The target is MobA, a bacterial protein.

Target sequence: MIVKKVPNPKKSASKAQRIGQLTSYVRSPESESPQEKCLYAGARGFMMDDPKSQTAEMIALSQEAVRSKDTINHYVLSWREGEQPSPEQVEEAVSIFMDELGWKDHQAIYGLHSYTDNIHLHIVINRVHPETLKIVEKNRGFDIELAHKAIARIEHAQG

Starting minibinder sequence: DDEEDFEELVDLLIYFIERARGGPISKEEYRKLVRKFKNPDEVIEFFREFFREQWRKFRRRRRQ

A model of the two together, with the target as the first chain:
């Protein structure tokens, strides 16, 4: 299993515009990438159960970090060649990943994508905690170390 | 780009209000909201305050 962090956009987009674009891509990638399909989608940490409301909630919570232009992190988890996780395995992977990175109760939107024969999971996480209204950055912001630890836990659980 | 963000934010705010109350807002309420907002920052600020209110209600229901 491999984890990659997608860099934040270099061009200035509003928090709202970025969140809208990311959540739309994660759930319905075909307009941005015609050969890419979303096989399974999920969400965590929201009051409402529909996609549009969840995008609105993520935008609203992101505004609490008034001095930060970007509160959203985007990760891609890739299973081994020929492996496709079940919905239950996707939910387990998201749980472990968010717990390890210190965002257990945070908002997240995620989608399992296929691109040709490659299967990968997009996870879009809001770093603003819904109770404290502050950004959480475990391990002094060195999240890649935590991401590798999370991958090892996921592989152990699913192995 | 700011003009597209403004319209999209207003539409999202209206949608979220309707979901939170369980029904459509009136034409008069819509006009009042649209008249309040002169720029995206005002839409964003209203969005933030409305979310805080809904979250407080949501937390209270979960604890009961």
């Amino acid at each position: 299993m491999i984890v990659k962090k997608v860099p934040n956009p270099k061009k200035s987009a509003s928090k709202a515009q970025r969140i809208g674009q990311l959540t739309s891509y994660v759930r319905s990638p075909e307009s941005e990438s015609p050969q890419e399909k979303c096989l399974y989608a999920g969400a965590r940490g929201f009051m409402m159960d529909d996609p549009k409301s969840q995008t609105a909630e993520m935008i609203a919570l992101s505004q609490e970090a008034v001095r930060s232009k970007d509160t959203i992190n985007h990760y891609v988890l890739s299973w081994r060649e020929g492996e496709q996780p079940s919905p239950e395995q996707v939910e387990e992977a998201v749980s472990i990943f968010m717990d390890e990175l210190g965002w257990k109760d945070h908002q997240a939107i995620y989608g399992l994508h296929s691109y040709t024969d490659n299967i990968h999971l997009h996870i879009v996480i809001n770093r603003v905690h819904p109770e404290t209204l502050k950004i959480v950055e475990k391990n002094r912001g060195f999240d890649i170390e935590l991401a590798h630890k999370a991958i090892a836990r996921i592989e152990h659980a699913q192995g | 780009d700011d003009e597209e963000d403004f319209e999209e934010l207003v539409d999202l705010l209206i949608y979220f209000i309707e979901r939170a109350r369980g029904g459509p807002i009136s034409k008069e309420e819509y006009r009042k909201l649209v008249r309040k907002f002169k720029n995206p920052d005002e839409v964003i600020e209203f969005f933030r305050e409305f979310f805080r209110e809904q979250w407080r209600k949501f937390r209270r229901r979960r604890r009961q």

All structures and binding effects described here were inferred by computation, and none was measured.

## Candidate 1

Binder Asp5 was swapped to Gln, and predicted binding was unchanged from the starting design, which served as the first baseline. Asp5, in helix 1, had only grazed target Ser14 and Gln17. The longer, neutral Gln rested against Gln17, while binder Phe47 lost contact with target Ala60. The swap was not kept.

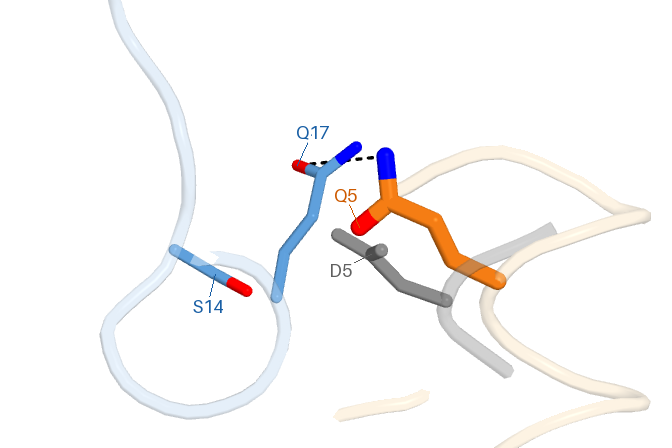
Binder Asp5 to Gln beside target Ser14 and Gln17, with the old side chain in gray, the new one in orange and target residues in blue. The close-ups each come from a single predicted structure, whose polar contacts are dashed; the text goes by what most predictions agree on, which may be fewer bonds.

## Candidate 2

Three binder swaps, Asp5 to Glu, Tyr15 to Phe and Phe58 to Leu, together came out behind in the prediction. Glu5 formed a salt bridge with target Arg67, and Leu58 kept the contact with target Met47. Phe15, lacking a hydroxyl, lost the hydrogen bond to target Asp50. The binder also shifted, and its Arg19 lost a salt bridge to target Asp49. Loosening the hold on this acidic loop may have been the cost, but no swap was isolated. The baseline stayed.

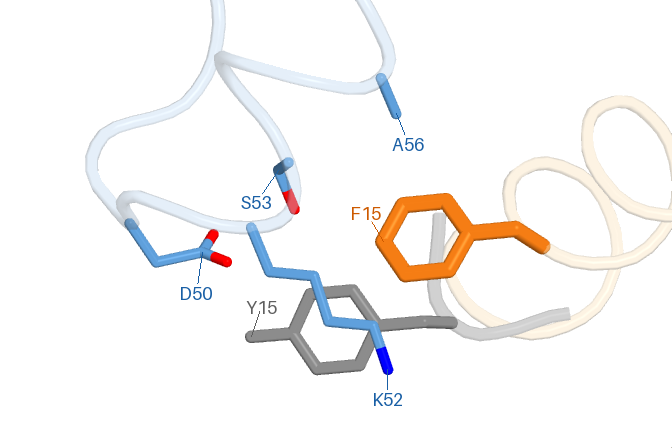
Binder Tyr15 to Phe, with target Asp50, Lys52, Ser53 and Ala56.

## Candidate 3

With binder Phe16 to Leu and Arg59 to His, predicted affinity decreased sharply. Phe16, in helix 1, had covered target Met48, Ser53, Ala56 and Glu57, and Arg59, in helix 3, had paired with target Glu131. The candidate could not be placed reliably on the target, so its new contacts were unknown. Losing the broad ring, the positive charge or both could have been responsible. Neither swap was kept.

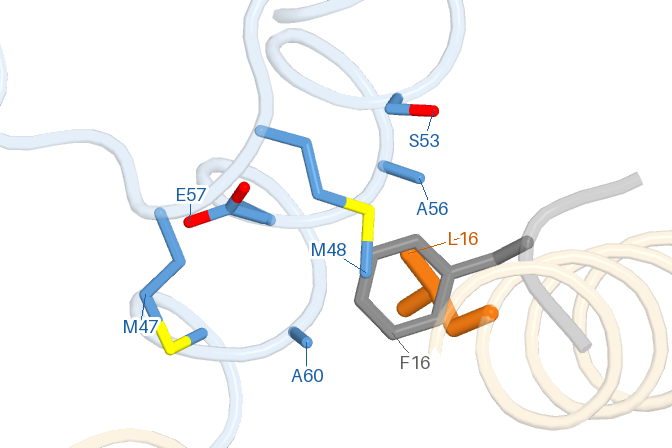
Binder Phe16 to Leu, with target Met47, Met48, Ser53, Ala56, Glu57 and Ala60.

## Candidate 4

Swapping binder Arg52 to Lys in helix 3 left predicted affinity about level. The salt bridge to target Glu64 gave way to faint contact with Glu64 and Leu133, while binder Arg19 picked up target Met48. That bridge therefore seemed to contribute little, and the baseline stood.

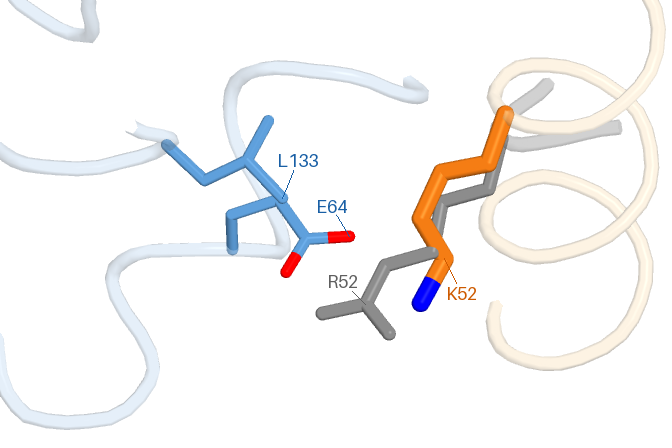
Binder Arg52 to Lys near target Glu64 and Leu133.

## Candidate 5

Binder Glu8 was swapped to Trp, and predicted affinity increased greatly. Glu8, in helix 1, had made no lasting contact with the target. The indole lay against target Ala16, Gln17, Gly20 and Ile59, where the small alanine and glycine probably left room to bury a flat, largely nonpolar ring. This apparently far outweighed the loss of a hydrogen bond from binder Trp55 to target Glu131. The candidate became the baseline.

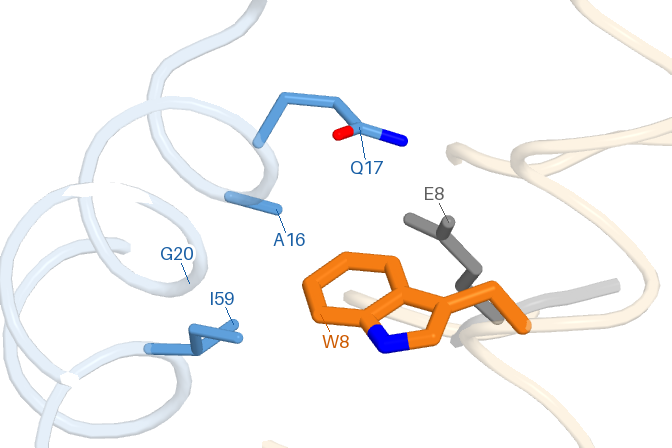
Binder Glu8 to Trp, with target Ala16, Gln17, Gly20 and Ile59.

## Candidate 6

Ile44 to Leu and Phe51 to His, both in binder helix 3, came out ahead in the prediction. Leu44 met target Gln63 as Ile had, and His51 kept the phenylalanine's target neighbours, Met47, Glu57, Ala60 and Leu61. Binder Trp55 regained its hydrogen bond to target Glu131. A polar ring may have been better suited to lie beside Glu57, although neither swap could be credited alone. Both entered the baseline.

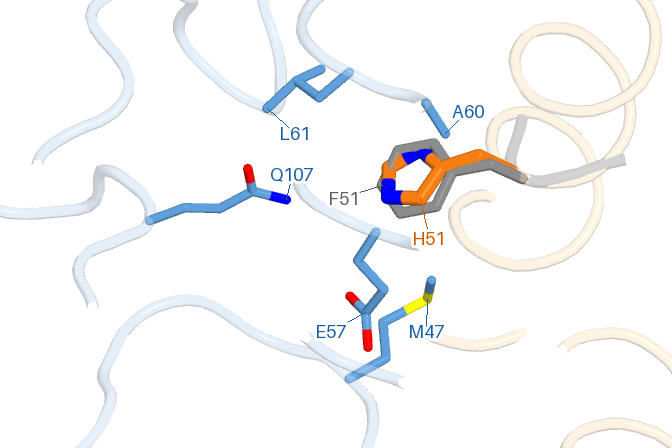
Binder Phe51 to His among target Met47, Glu57, Ala60, Leu61 and Gln107.

## Candidate 7

The binder took Asp5 to Asn, Gln54 to Phe and Phe58 to Leu, and predicted binding was reduced. Asn5 preserved the hydrogen bond that Asp5 now made to target Gln17. Phe54 and Leu58 both stayed on target Met47, and Phe54 also reached Met48. Meanwhile, binder Phe16 lost target Met48, and binder Trp55 lost its hydrogen bond. The new ring may have competed with Phe16, but the contacts gave no clear cause. All three swaps were dropped.

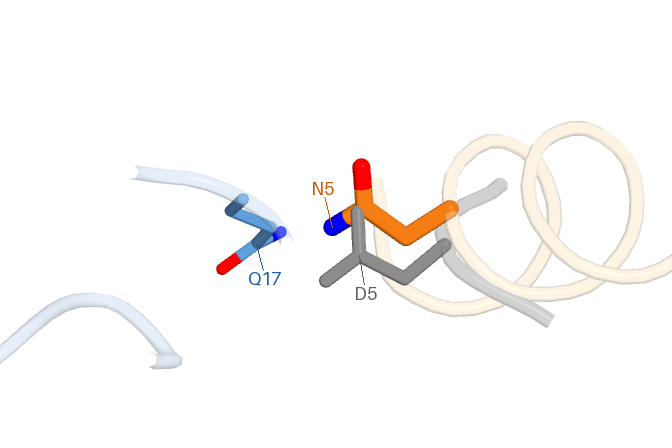
Binder Asp5 to Asn beside target Gln17.

## Candidate 8

On its own, binder Phe16 to Leu decreased predicted affinity. The ring had spanned target Met48, Ala56 and Glu57, whereas Leu reached only Ala56. Further along helix 1, binder Asp5 and Trp8 both lost target Gln17, though the helix gained contacts with target Ile59 and Gln63. Hydrophobicity alone seemed insufficient here without the breadth of the ring. Phe16 remained in the baseline.

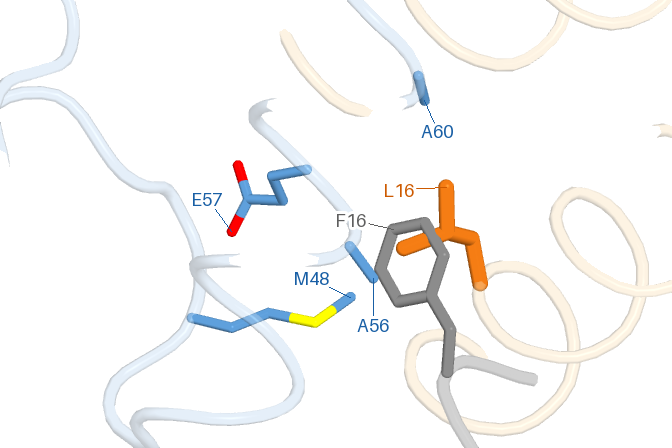
Binder Phe16 to Leu, with target Met48, Ala56, Glu57 and Ala60.

## Candidate 9

Binder Phe58 to Trp, late in helix 3, made no appreciable difference to predicted binding. Either ring leaned on target Met47, and the larger one found no additional partner. The baseline kept Phe58.

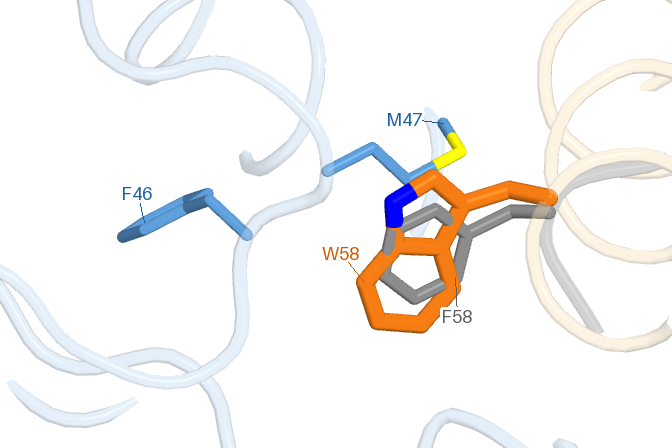
Binder Phe58 to Trp beside target Phe46 and Met47.

## Candidate 10

After binder Glu42 was swapped to Asp, predicted affinity held steady. Neither residue at this helix 3 position engaged the target consistently, so shortening the side chain while keeping its charge presumably mattered little. The swap was not carried forward.

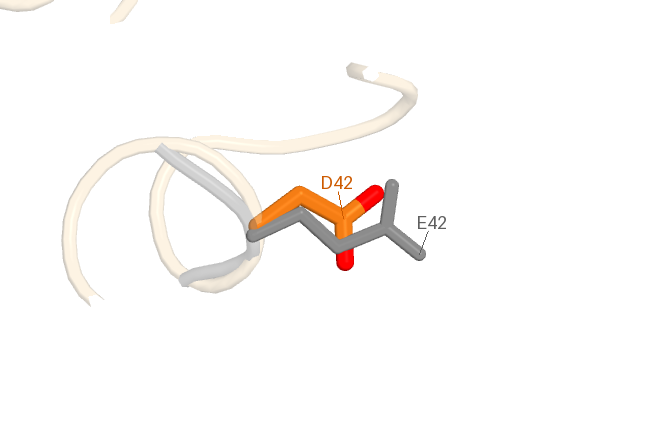
Binder Glu42 to Asp, with no target residue near enough to draw.

## Candidate 11

Pairing binder Phe16 to Leu with Gln54 to Val put the candidate far behind in the prediction. Leu16 again held only target Ala56, while Val54 stayed against target Met47. Binder His51 lost target Met47 and Glu57, and binder Trp8 lost target Gln17. The drop exceeded that for Leu16 alone, suggesting that Val, a branched residue poorly suited to helices, added harm in this setting. The baseline was retained.

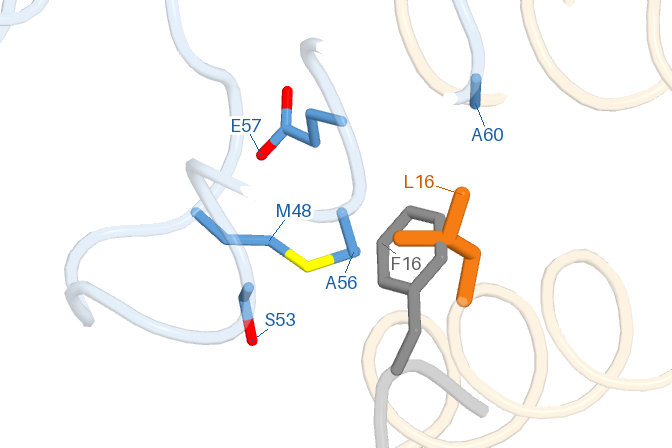
Binder Phe16 to Leu among target Met48, Ser53, Ala56, Glu57 and Ala60.

## Candidate 12

With binder Trp8 to Lys, Tyr15 to Asn and Leu44 to Ile, predicted binding was reduced. Lys8 made none of the tryptophan's contacts. Asn15 still hydrogen-bonded to target Asp50 and added a bond to Ser53, and Ile44 touched target Ile59 as well as Gln63. Given candidate 5, losing the indole was the likeliest cause, though the swaps were not separated. None was kept.

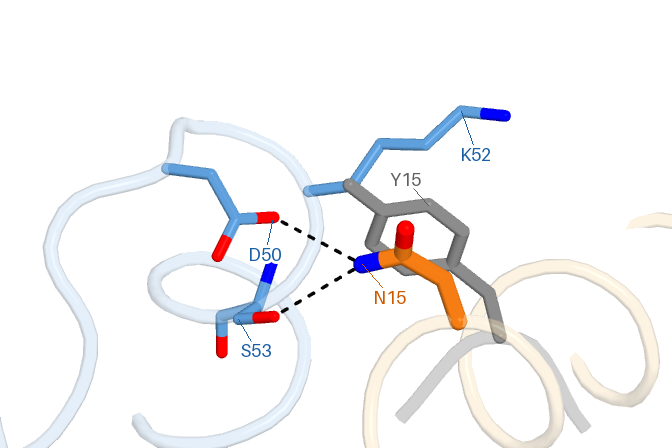
Binder Tyr15 to Asn, with target Asp50, Lys52 and Ser53.

## Candidate 13

Binder Asp5 to Glu, Ala20 to Val and Arg59 to Leu were made together, and predicted binding was improved. The longer Glu5 moved its hydrogen bond from target Gln17 to Ser14 while still lying against Gln17. Val20 only brushed target Met47 and Met48, and Leu59 gave up the salt bridge to target Glu131. Elsewhere, binder His51 gained a hydrogen bond to target Glu57, and binder Phe16 exchanged target Met48 for Met47 and Ser53. The new hydrogen bonds may have helped, but the gain could not be assigned to one swap. This became the baseline.

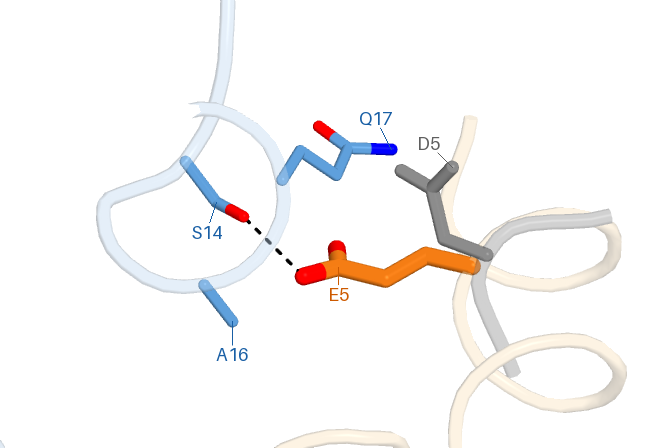
Binder Asp5 to Glu near target Ser14, Ala16 and Gln17.

## Candidate 14

Swapping binder Trp55 to Phe left predicted binding unchanged. Trp55, in helix 3, had touched target loop residues Gly45, Met47 and Pro130, and the smaller ring kept only Pro130. New contacts from binder Arg52 to target Leu133 and from binder Leu59 to target Glu131 may have compensated. The baseline kept Trp55.

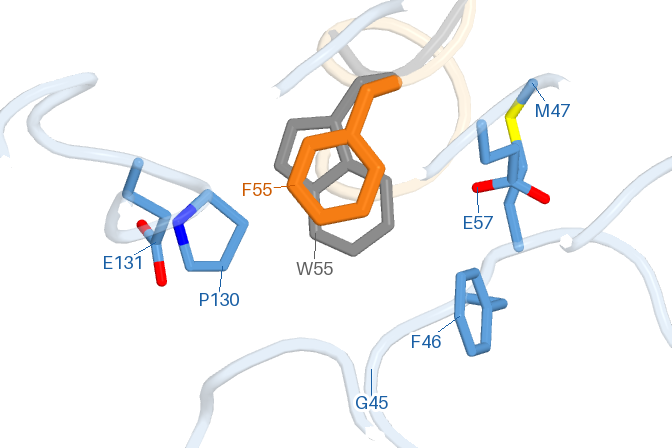
Binder Trp55 to Phe, with target Gly45, Phe46, Met47, Glu57, Pro130 and Glu131.

## Candidate 15

Binder Phe58 to Trp, tried on the newer baseline, came out even in the prediction. Target Met47 was again the sole partner of either ring, so the extra bulk appeared to add nothing. The swap was set aside.

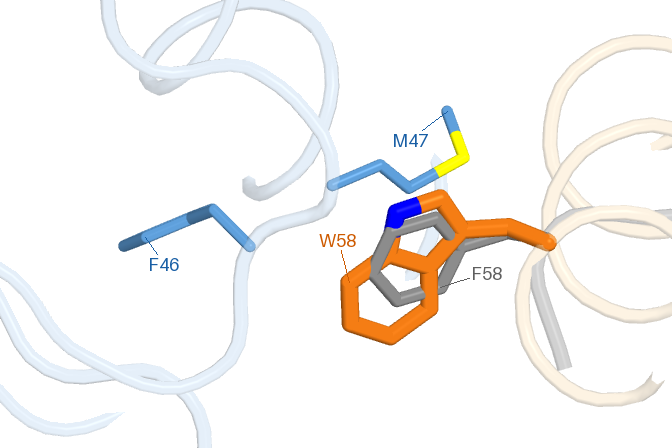
Binder Phe58 to Trp next to target Phe46 and Met47.

## Candidate 16

With Tyr15 to His and Arg19 to Ala in binder helix 1, predicted affinity stayed about the same. Ala19 lost the salt bridges to target Asp49 and Asp50, and binder His51 lost its hydrogen bond to target Glu57. However, His15 hydrogen-bonded to target Ser53 as well as Asp50, and binder Asp11 paired with target Lys52. Gains may have offset losses, or the lost bridges may have been worth little. The baseline stayed.

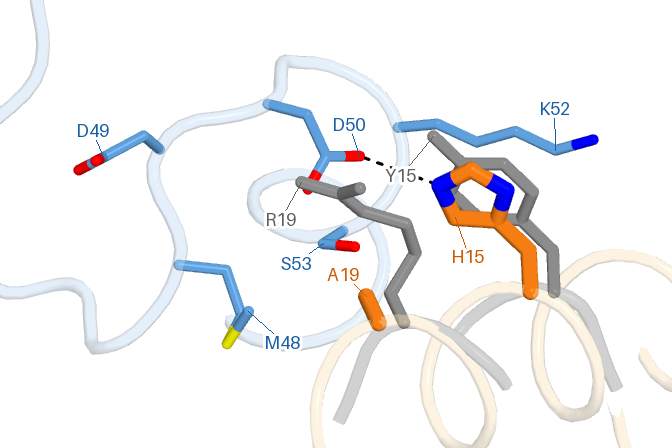
Binder Tyr15 to His and Arg19 to Ala, with target Met48, Asp49, Asp50, Lys52 and Ser53.

## Candidate 17

Binder Tyr15 to His alone left predicted binding unchanged. His15 again bonded to target Asp50 and Ser53, binder Asp11 bridged to target Lys52, and binder His51 lost its hydrogen bond. Since the outcome was similar with or without binder Arg19, its salt bridges seemed dispensable, at least alongside His15. The swap was not adopted.

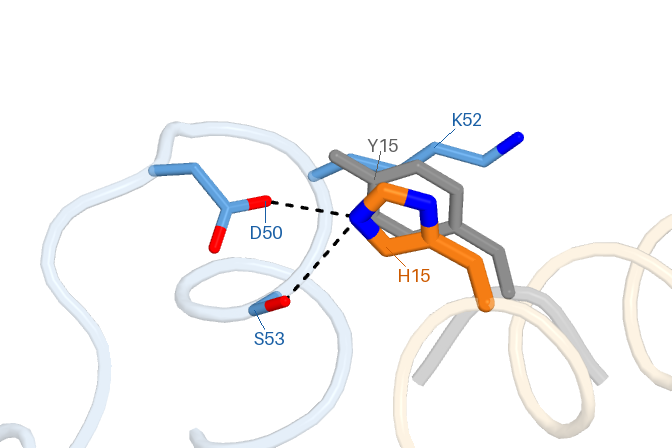
Binder Tyr15 to His beside target Asp50, Lys52 and Ser53.

## The resulting design

Candidate 13 was the best overall, far ahead of the start in predicted affinity and with a confidently modelled interface. It carried Asp5 to Glu, Glu8 to Trp, Ala20 to Val, Ile44 to Leu, Phe51 to His and Arg59 to Leu.

Final sequence: DDEEEFEWLVDLLIYFIERVRGGPISKEEYRKLVRKFKNPDEVLEFFREFHREQWRKFLRRRRQ

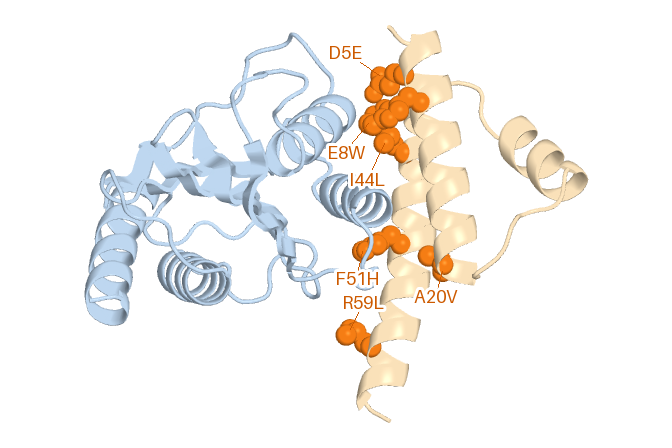
The whole final complex, with the target in pale blue, the binder in pale orange and side chains that differ from the start as orange spheres.

## What the predictions favored

Above all, the predictions favored broad aromatic side chains at two positions in binder helix 1: Trp8 against target Ala16, Gln17, Gly20 and Ile59, and Phe16 across the surface around target Ala56 and Glu57. At binder position 15, Tyr and His served about equally, each hydrogen-bonding to target Asp50. Binder Glu5 near target Ser14, Leu44 on target Gln63 and His51 beside target Glu57 were favored only as parts of combinations.

Binder Leu12 and Phe47 supplied nonpolar packing around target Ala56, and binder Arg48 paired with target Glu64, though none was varied. Binder Gln54, Trp55 and Phe58 covered target Met47, with either Phe or Trp tolerated at the last two positions. The salt bridges from binder Arg19, Arg52 and Arg59 could each be lost in some candidate without a net predicted cost.

The clearest things to avoid were Leu at binder position 16, especially with Val54, and a charged Glu or Lys in place of Trp8. Phe15, Asn15, Asn5, Phe54 and Leu58 appeared only in combinations that fell behind, so the evidence against each was weaker. Overall, predicted binding to MobA seemed to depend more on well-placed rings than on the salt bridges tested.